User: What is this target, and where does the minibinder sit on it?

Target: MRPKIILASNSPRRKELLRQIGLSFTAAPADVDERVLAEETPEVYACRLARQKAEAAGLRTEEGIIIAADTIVVLEGSILGKPDDAQDAKRMLSMLSGKMHRVITALAVLDKSAEEMAEAAAVTKVWFRELAESEIASYVRTGEPLDKAGAYGIQERGALLVDRIEGCYFNVVGLPLSLLAGLLRRFGIELM

Starting binder: NNRRLLEIIIDDDYRVEIFTQDGFVKSSTFRRADGSYVGAFRSKSLRAVEEFVPEFIPLLYANQ

Here is the predicted structure of the unmutated complex.
């Protein structure tokens, strides 16, 4: 017996990751208020957003397992969102150049029938190479940065910016698959 | 209106805090020993929370 799986995200990257591991799902993205609340740490913030996305999708769901996620980039305690434009992307990449930052993806897994929810985050340290200004300009011209937290993605040409990581690669993509598999096990879903 | 917070020491690294109100479980929160947040399990059932703890701790070690 297999419960319905609902992904509360429109992210192409998260959809592809679920397809790669053979998990069938329906996408049902939900909008939530992304304002940071007073004194929230980055981990608490990301988990709250993932939870709120799962809850919002749950309002339209009578049964099934809802998977929601939220991915943030944290440099020296500050959350880097999506850039406003190409110049903002260049600014963000210059800040990240030659430094370590953290990528945090929070997961919320909601079992609608049981009214139970698990939430957790995966944290991955990512080191950028020292980037020449010309490299930054070239990467920004690809358009890849404009829809991504921290103005980069690790999968395509953004892979060339990264020196090394410590943690889960799939977390940096936007869906920590090992953590997800562990959470889904609680709800009777065995991926292996 | 009887609100209670029960802290359970799991090991040297992790704690779980169970919040109840009027005898009902409202939430459970997993924290590092320094108090920092690492996750939560929401259920009305204390038994479900107790069953989740041993499943979740290995995930924390693998992903933190």
């Amino acid at each position: 017996m297999r419960p319905k799986i609902i992904l509360a995200s429109n992210s192409p990257r998260r959809k592809e990751l679920l397809r790669q591991i053979g998990l069938s799902f329906t996408a049902a993205p939900a909008d939530v208020d992304e304002r940071v609340l007073a004194e929230e740490t980055p981990e608490v913030y990301a988990c709250r957003l993932a939870r709120q996305k799962a809850e919002a999708a749950g309002l339209r769901t009578e049964e099934g397992i809802i998977i929601a996620a939220d991915t943030i980039v944290v440099l020296e305690g500050s959350i880097l969102g999506k850039p406003d434009d190409a110049q903002d992307a260049k600014r963000m990449l210059s800040m990240l150049s030659g430094k370590m930052h953290r990528v945090i993806t929070a997961l919320a897994v909601l079992d609608k029938s049981a009214e139970e929810m698990a939430e957790a985050a995966a944290v991955t340290k990512v080191w950028f190479r020292e980037l020449a200004e010309s490299e930054i300009a070239s990467y920004v011209r690809t358009g890849e940065p404009l829809d991504k937290a921290g103005a980069y993605g690790i999968q395509e040409r953004g892979a060339l910016l990264v020196d090394r990581i410590e943690g889960c690669y799939f977390n940096v993509v936007g869906l920590p698959l090992s953590l997800l598999a562990g959470l889904l096990r609680r709800f009777g879903i065995e991926l292996m | 209106n009887n609100r209670r917070l029960l802290e359970i020491i799991i090991d040297d690294d992790y704690r779980v805090e169970i919040f109840t109100q009027d005898g009902f479980v409202k939430s459970s929160t997993f924290r590092r020993a320094d108090g920092s947040y690492v996750g939560a399990f929401r259920s009305k059932s204390l038994r479900a929370v107790e069953e989740f703890v041993p499943e979740f701790i290995p995930l924390l070690y693998a992903n933190q």

Advisor: The target is dTTP/UTP pyrophosphatase. Its site is a strand edge running from Met117 to Val123, flanked by helices. The binder's fourth strand pairs with that edge, while its helix lies against target Leu179, Leu183 and Arg186. All structures and changes in binding here are computed, not measured.

User: The first step changes binder leucine 59 to phenylalanine. This helix residue rests on target Leu179 and Gly182. What does that do to binding?

Advisor: It weakens predicted binding, so the starting design remains the current lead. Phe59 touches the same residues, but binder Asn63 and Gln64 lose their hydrogen bonds to the target backbone. The ring may nudge the helix end out of place.

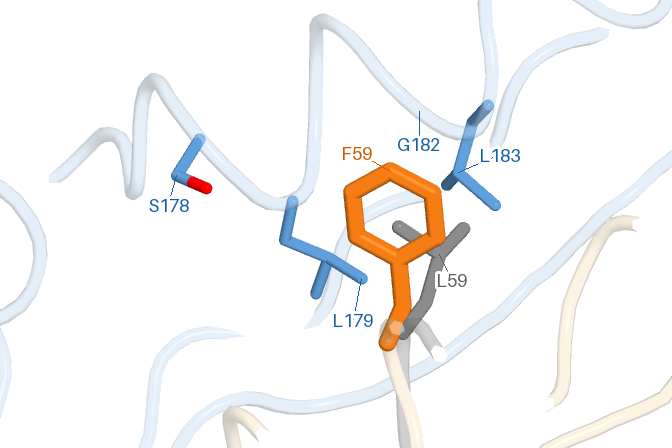
Leucine 59 to phenylalanine, with the old side chain gray, the new one orange, and target Ser178, Leu179, Gly182 and Leu183 blue. The close-ups each come from a single predicted structure, whose polar contacts are dashed; only those that persist from model to model count as bonds in the text.

User: Binder Val38, in the fourth strand, grazes target Ala120 and Ala121. Does valine 38 to alanine make a stronger binder?

Advisor: Yes, it is predicted to be stronger and becomes the current lead. Ala38 only brushes target Glu43 and Ala120. Binder Tyr37 gains packing against target Glu119, while binder Arg42 loses its salt bridge there but also escapes the like charge of target Arg51. These mixed changes give no clear explanation.

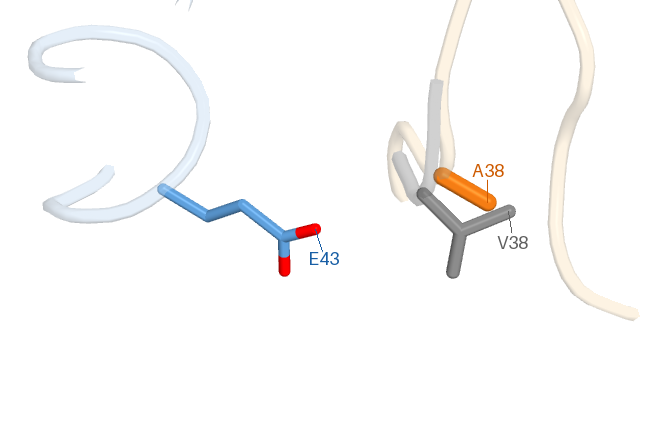
Valine 38 to alanine, beside target Glu43.

User: Binder Ser28, in the third strand, has no lasting target contact. How does serine 28 to aspartate affect the thermodynamic favourability of binding?

Advisor: Computed favourability goes up, and the replacement is kept. Asp28 has no lasting contact either, so the effect is probably indirect. Binder Ala38 gains a backbone hydrogen bond with target Ala121 and binder Phe24 meets target Glu115, though binder Asn63 loses its bond to target Val123.

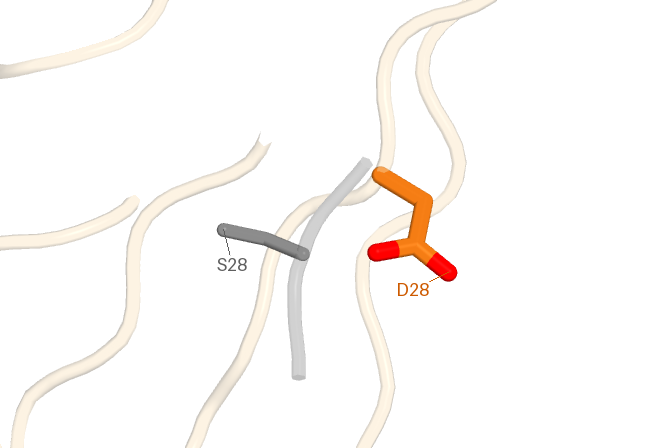
Serine 28 to aspartate, with the old binder laid onto the new pose and no target residue near enough to draw.

User: What does arginine 31 to glutamate do? This third-strand arginine just reaches target Ala121.

Advisor: It greatly weakens predicted binding and is dropped. The variant cannot be placed reliably on the target. Reversing the charge near an acidic surface may be responsible, but there are no dependable contacts to confirm it.

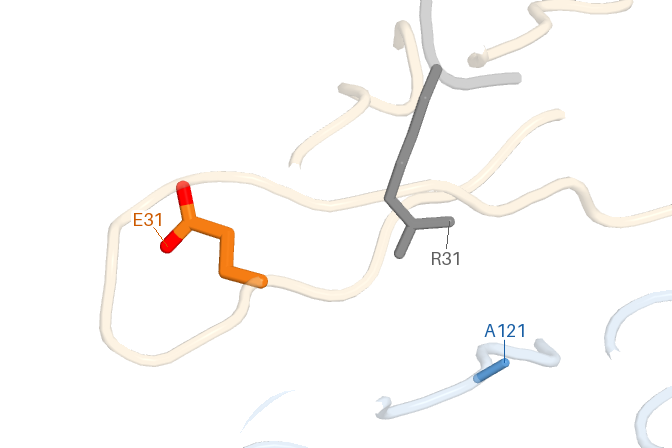
Arginine 31 to glutamate near target Ala121, with the variant laid onto the earlier pose.

User: Binder Ala48, in the helix, lightly touches target Glu116 and Arg186. Is the alanine 48 to histidine variant stronger than the current lead?

Advisor: No, it is predicted to be far weaker. His48 makes no stable target contact. A larger side chain might disturb how the helix sits, though the contacts leave the cause open.

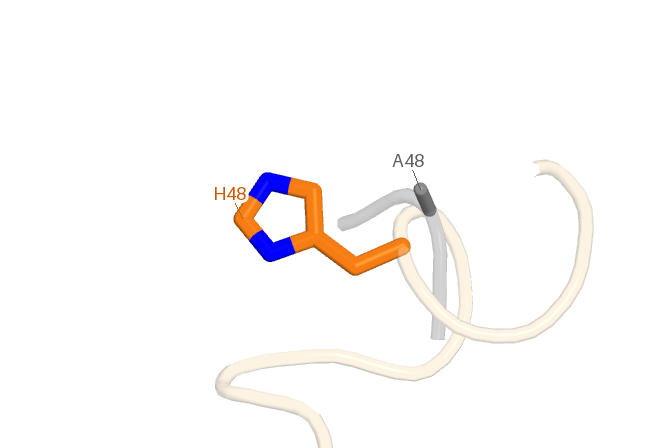
Alanine 48 to histidine, with the old binder laid onto the new pose and no target residue within drawing range.

User: Binder Glu55, also in the helix, skims target Arg186. How does favourability respond to glutamate 55 to threonine?

Advisor: It is essentially unaffected in the prediction, so the glutamate stays. Thr55 has no persistent target contact, suggesting that the marginal touch contributes little.

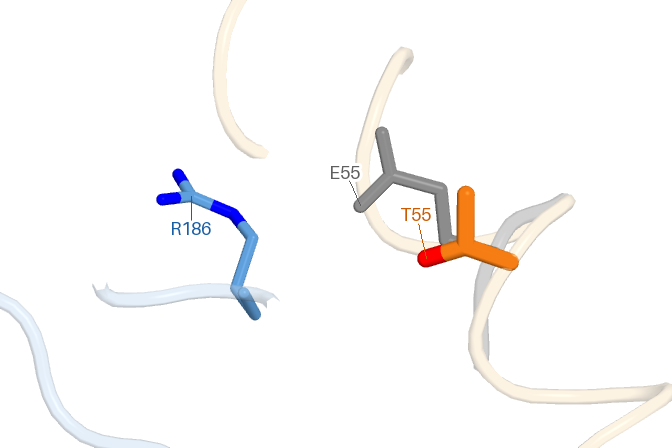
Glutamate 55 to threonine, beside target Arg186.

User: The next step pairs isoleucine 8 to threonine with alanine 38 to valine. Binder Ile8, in the first strand, has no regular target contact, and Ala38 bonds to the backbone of target Ala121. What happens to binding?

Advisor: Predicted binding strengthens, and both replacements enter the current lead. Thr8 stays off the interface and Val38 keeps the backbone bond. Binder Lys44, Leu60 and Asn63 gain packing against target Glu115, Ala120 and Ala122 respectively. The binder may seat more snugly, but neither replacement can be credited alone.

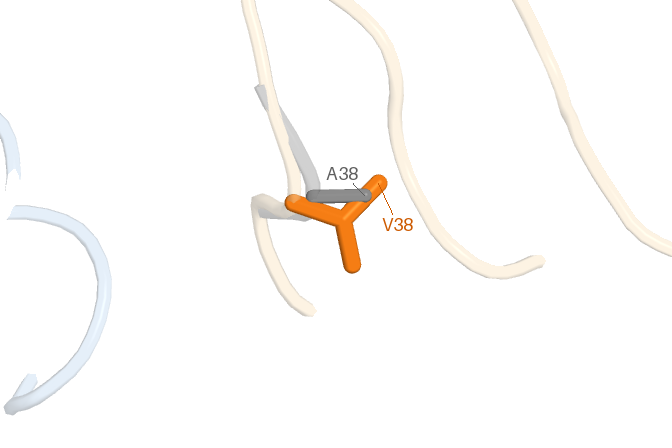
Alanine 38 to valine, with no target residue close enough to show.

User: Binder Lys44, in a loop, forms a salt bridge with target Glu115, and helix residue Phe52 leans on target Arg186. Do lysine 44 to arginine and phenylalanine 52 to tyrosine together give a stronger binder?

Advisor: No, the modelled binding is equivalent, and neither is kept. Arg44 preserves the salt bridge, and Tyr52 touches target Ala118 as well as Arg186. Retaining the positive charge and the aromatic ring probably preserves both roles.

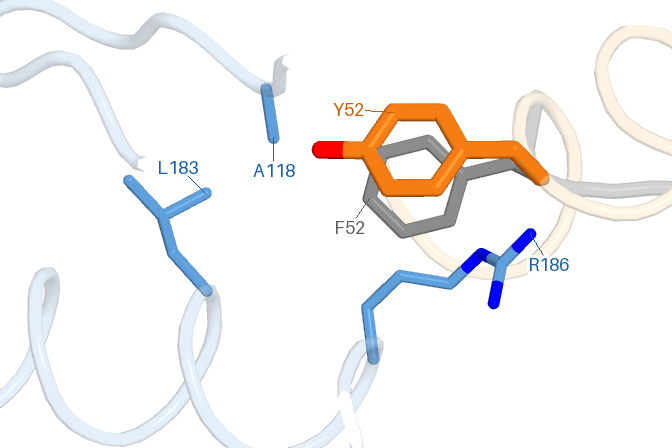
Phenylalanine 52 to tyrosine, among target Ala118, Leu183 and Arg186.

User: Binder Leu59 now rests on target Gly182. What does leucine 59 to isoleucine do?

Advisor: Nothing notable; predicted binding holds steady and the leucine stays. Ile59 keeps that contact. An aliphatic side chain of the same size seems easier to accommodate here than the earlier phenylalanine.

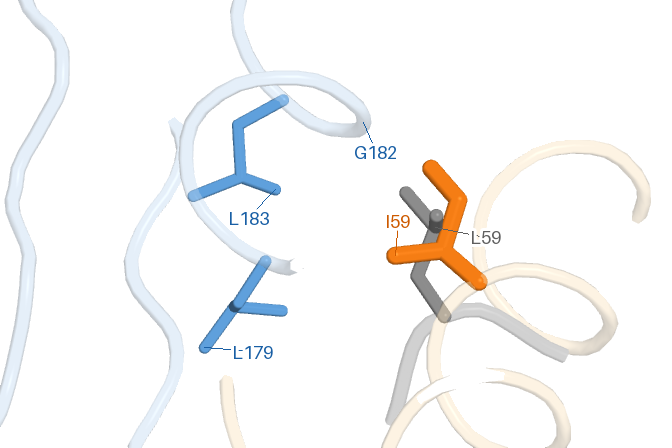
Leucine 59 to isoleucine, by target Leu179, Gly182 and Leu183.

User: Binder Phe24, in the third strand, lies against target Glu115. How is favourability affected by phenylalanine 24 to tryptophan?

Advisor: Computed favourability falls sharply, so the current lead stands. No trustworthy bound arrangement emerges. The larger ring may not fit, but that is conjecture.

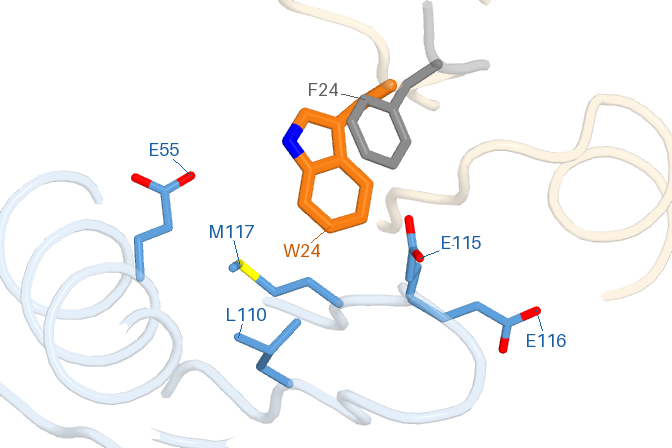
Phenylalanine 24 to tryptophan, with target Glu55, Leu110, Glu115, Glu116 and Met117.

User: Binder Ala40, in the fourth strand, touches target Glu119 and pairs with its backbone. Is the alanine 40 to serine variant stronger?

Advisor: No, it is predicted to be about equal and is not adopted. Ser40 keeps both interactions, probably because another small side chain leaves the backbone pairing undisturbed.

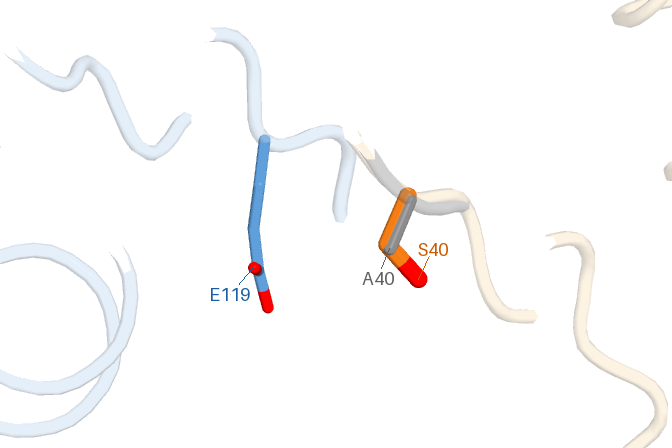
Alanine 40 to serine, next to target Glu119.

User: Binder Phe41, in the fourth strand, nestles among target Glu116, Met117, Ala118, Arg186 and Phe187. Binder Asn63, at the helix end, touches target Ala122 and Leu179 and pairs with the Val123 backbone. What do phenylalanine 41 to tryptophan and asparagine 63 to tyrosine do together?

Advisor: They weaken predicted binding severely, and both are discarded. Trp41 keeps the same neighbours, while Tyr63 lies against target Ser178 and Leu179 without the backbone bond. Either that loss or crowding around the tryptophan could matter; this step cannot separate them.

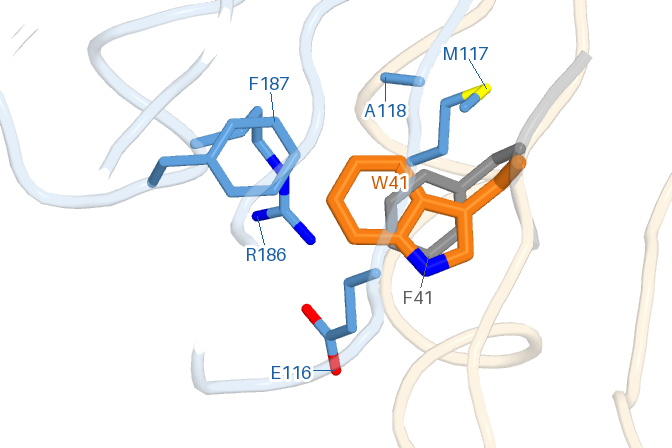
Phenylalanine 41 to tryptophan, among target Glu116, Met117, Ala118, Arg186 and Phe187.

User: Binder Val38 pairs with the backbone of target Ala121. How does valine 38 to tryptophan affect favourability?

Advisor: It goes down in the prediction, so the valine stays. Trp38 keeps the pairing, but binder Asn63 and Gln64 lose their hydrogen bonds to target Val123 and Ala121. The bulky ring may displace the binder's nearby tail.

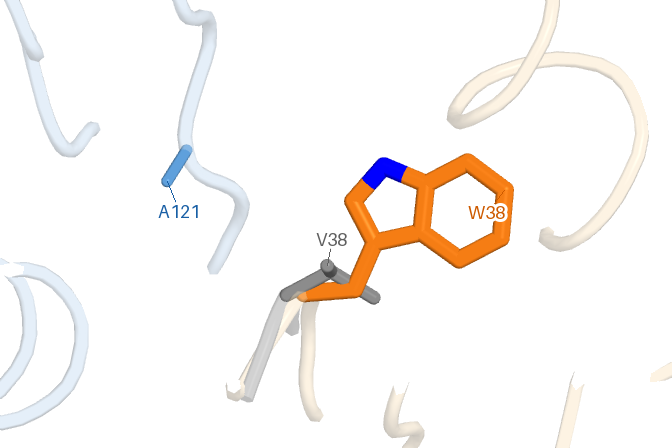
Valine 38 to tryptophan, beside target Ala121.

User: In that same strand, binder Gly39 grazes target Glu119 and Ala120, and binder Ala40 pairs with Glu119. Do glycine 39 to methionine and alanine 40 to arginine make a stronger binder?

Advisor: No, a much weaker one by prediction, and neither is kept. Met39 presses on target Ala120 and Arg40 retains the pairing, but the binder shifts. Its Tyr37 loses contact with target Val44, and its Phe56 with target Ala120. The added bulk probably fits poorly, though either replacement could be responsible.

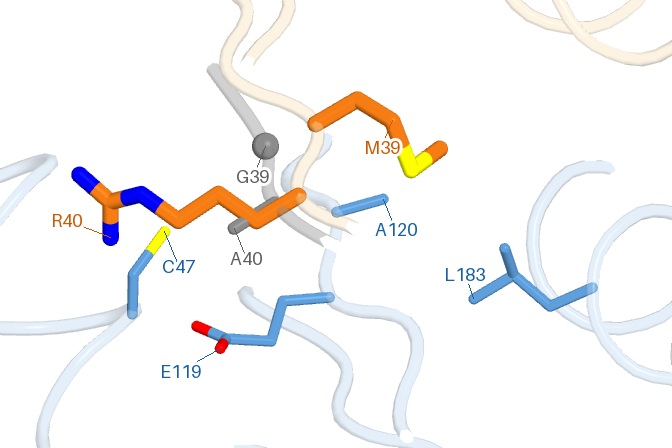
Glycine 39 to methionine and alanine 40 to arginine, with target Cys47, Glu119, Ala120 and Leu183.

User: What does phenylalanine 52 to glutamine do, given that this ring leans on target Arg186?

Advisor: It greatly weakens modelled binding, so the ring stays. Gln52 still touches that arginine, and binder Glu55 gains a salt bridge to it. However, binder Phe56 leaves target Ala120, and binder Asn63 loses its bond to target Val123. Since tyrosine is tolerated in the earlier pair, an aromatic ring here may help position the helix.

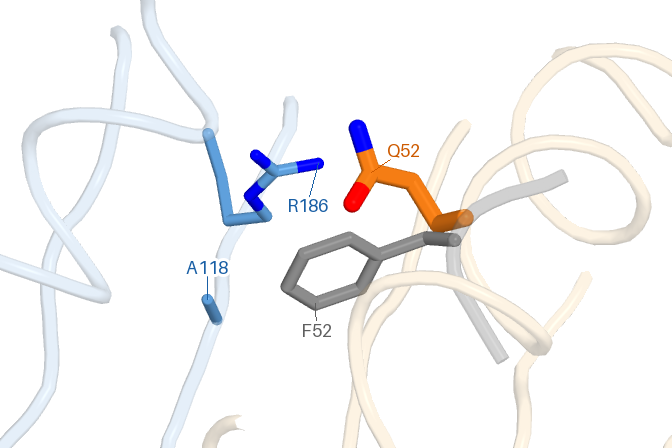
Phenylalanine 52 to glutamine, near target Ala118 and Arg186.

User: How is favourability affected by phenylalanine 24 to isoleucine, where the binder's ring meets target Glu115?

Advisor: Computed favourability is about the same, and the current lead is unchanged. Ile24 makes no sustained target contact. The ring's contact therefore seems dispensable, and the tryptophan result may reflect excess size.

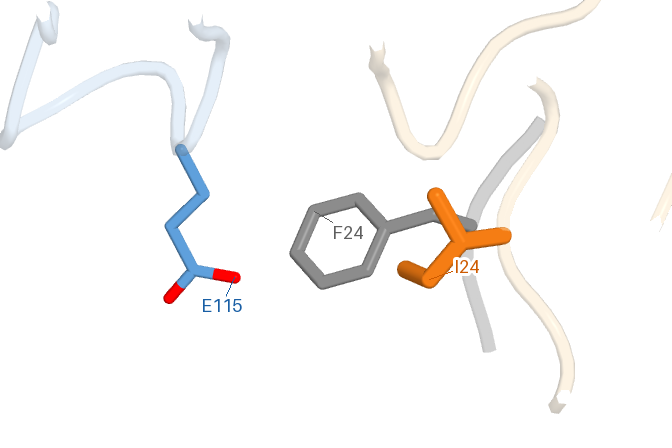
Phenylalanine 24 to isoleucine, beside target Glu115.

User: Binder Tyr37, in a loop, covers target Val44 and Cys47 and hydrogen-bonds to target Glu119. Is the tyrosine 37 to leucine variant stronger?

Advisor: No, it is predicted to be equivalent, so the tyrosine stays. Leu37 covers the same patch without the hydrogen bond, suggesting that hydrophobic packing is this position's main role.

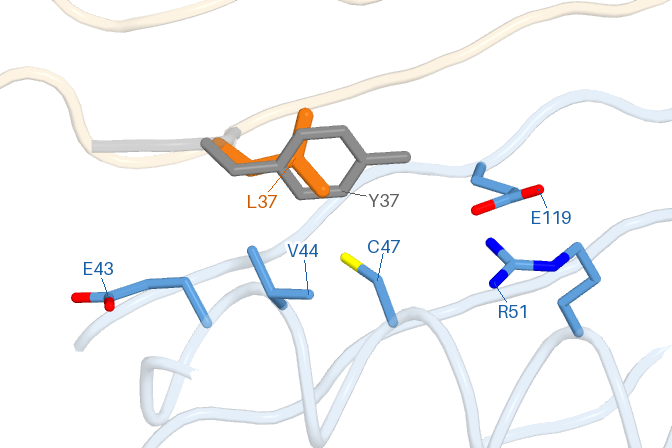
Tyrosine 37 to leucine, with target Glu43, Val44, Cys47, Arg51 and Glu119.

User: Which design is best overall?

Advisor: The one from the seventh step, which is predicted to bind far better than the start. With position 38 back at valine, it differs only by isoleucine 8 to threonine and serine 28 to aspartate. Neither new residue holds a target contact, so they presumably act indirectly, perhaps through the binder's shape or charge.

Final binder: NNRRLLETIIDDDYRVEIFTQDGFVKSDTFRRADGSYVGAFRSKSLRAVEEFVPEFIPLLYANQ

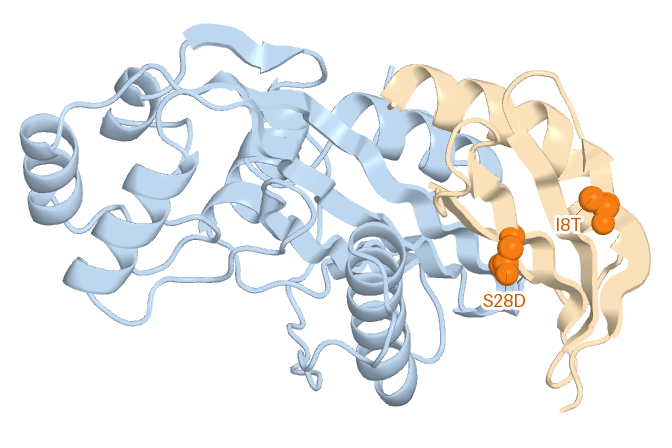
The whole final complex, with the target pale blue, the binder pale orange and side chains that differ from the start as orange spheres.

User: What does this target want from a binder?

Advisor: The predictions favour a binder strand whose positions 38, 40 and 42 pair with the backbone of target Ala121, Glu119 and Met117. Modest side chains suit its start: valine or alanine at 38, glycine at 39, and alanine or serine at 40. Around these, binder Phe41 packs between the target's strand and helix, tyrosine or leucine at 37 covers target Val44 and Cys47, and a positive residue at 44 meets target Glu115.

On the binder's helix, they favour an aromatic ring at 52 against target Arg186, and leucine or isoleucine at 59. Binder Phe56 and Leu60 add hydrophobic packing, though neither is varied, and Asn63 and Gln64 bond to the far end of the target strand.

In the binder, the predictions disfavour tryptophan at 24 or 38, glutamate at 31, histidine at 48, glutamine at 52 and phenylalanine at 59. They also disfavour enlarging 39 with 40, or 41 with 63, although those changes are judged only as pairs.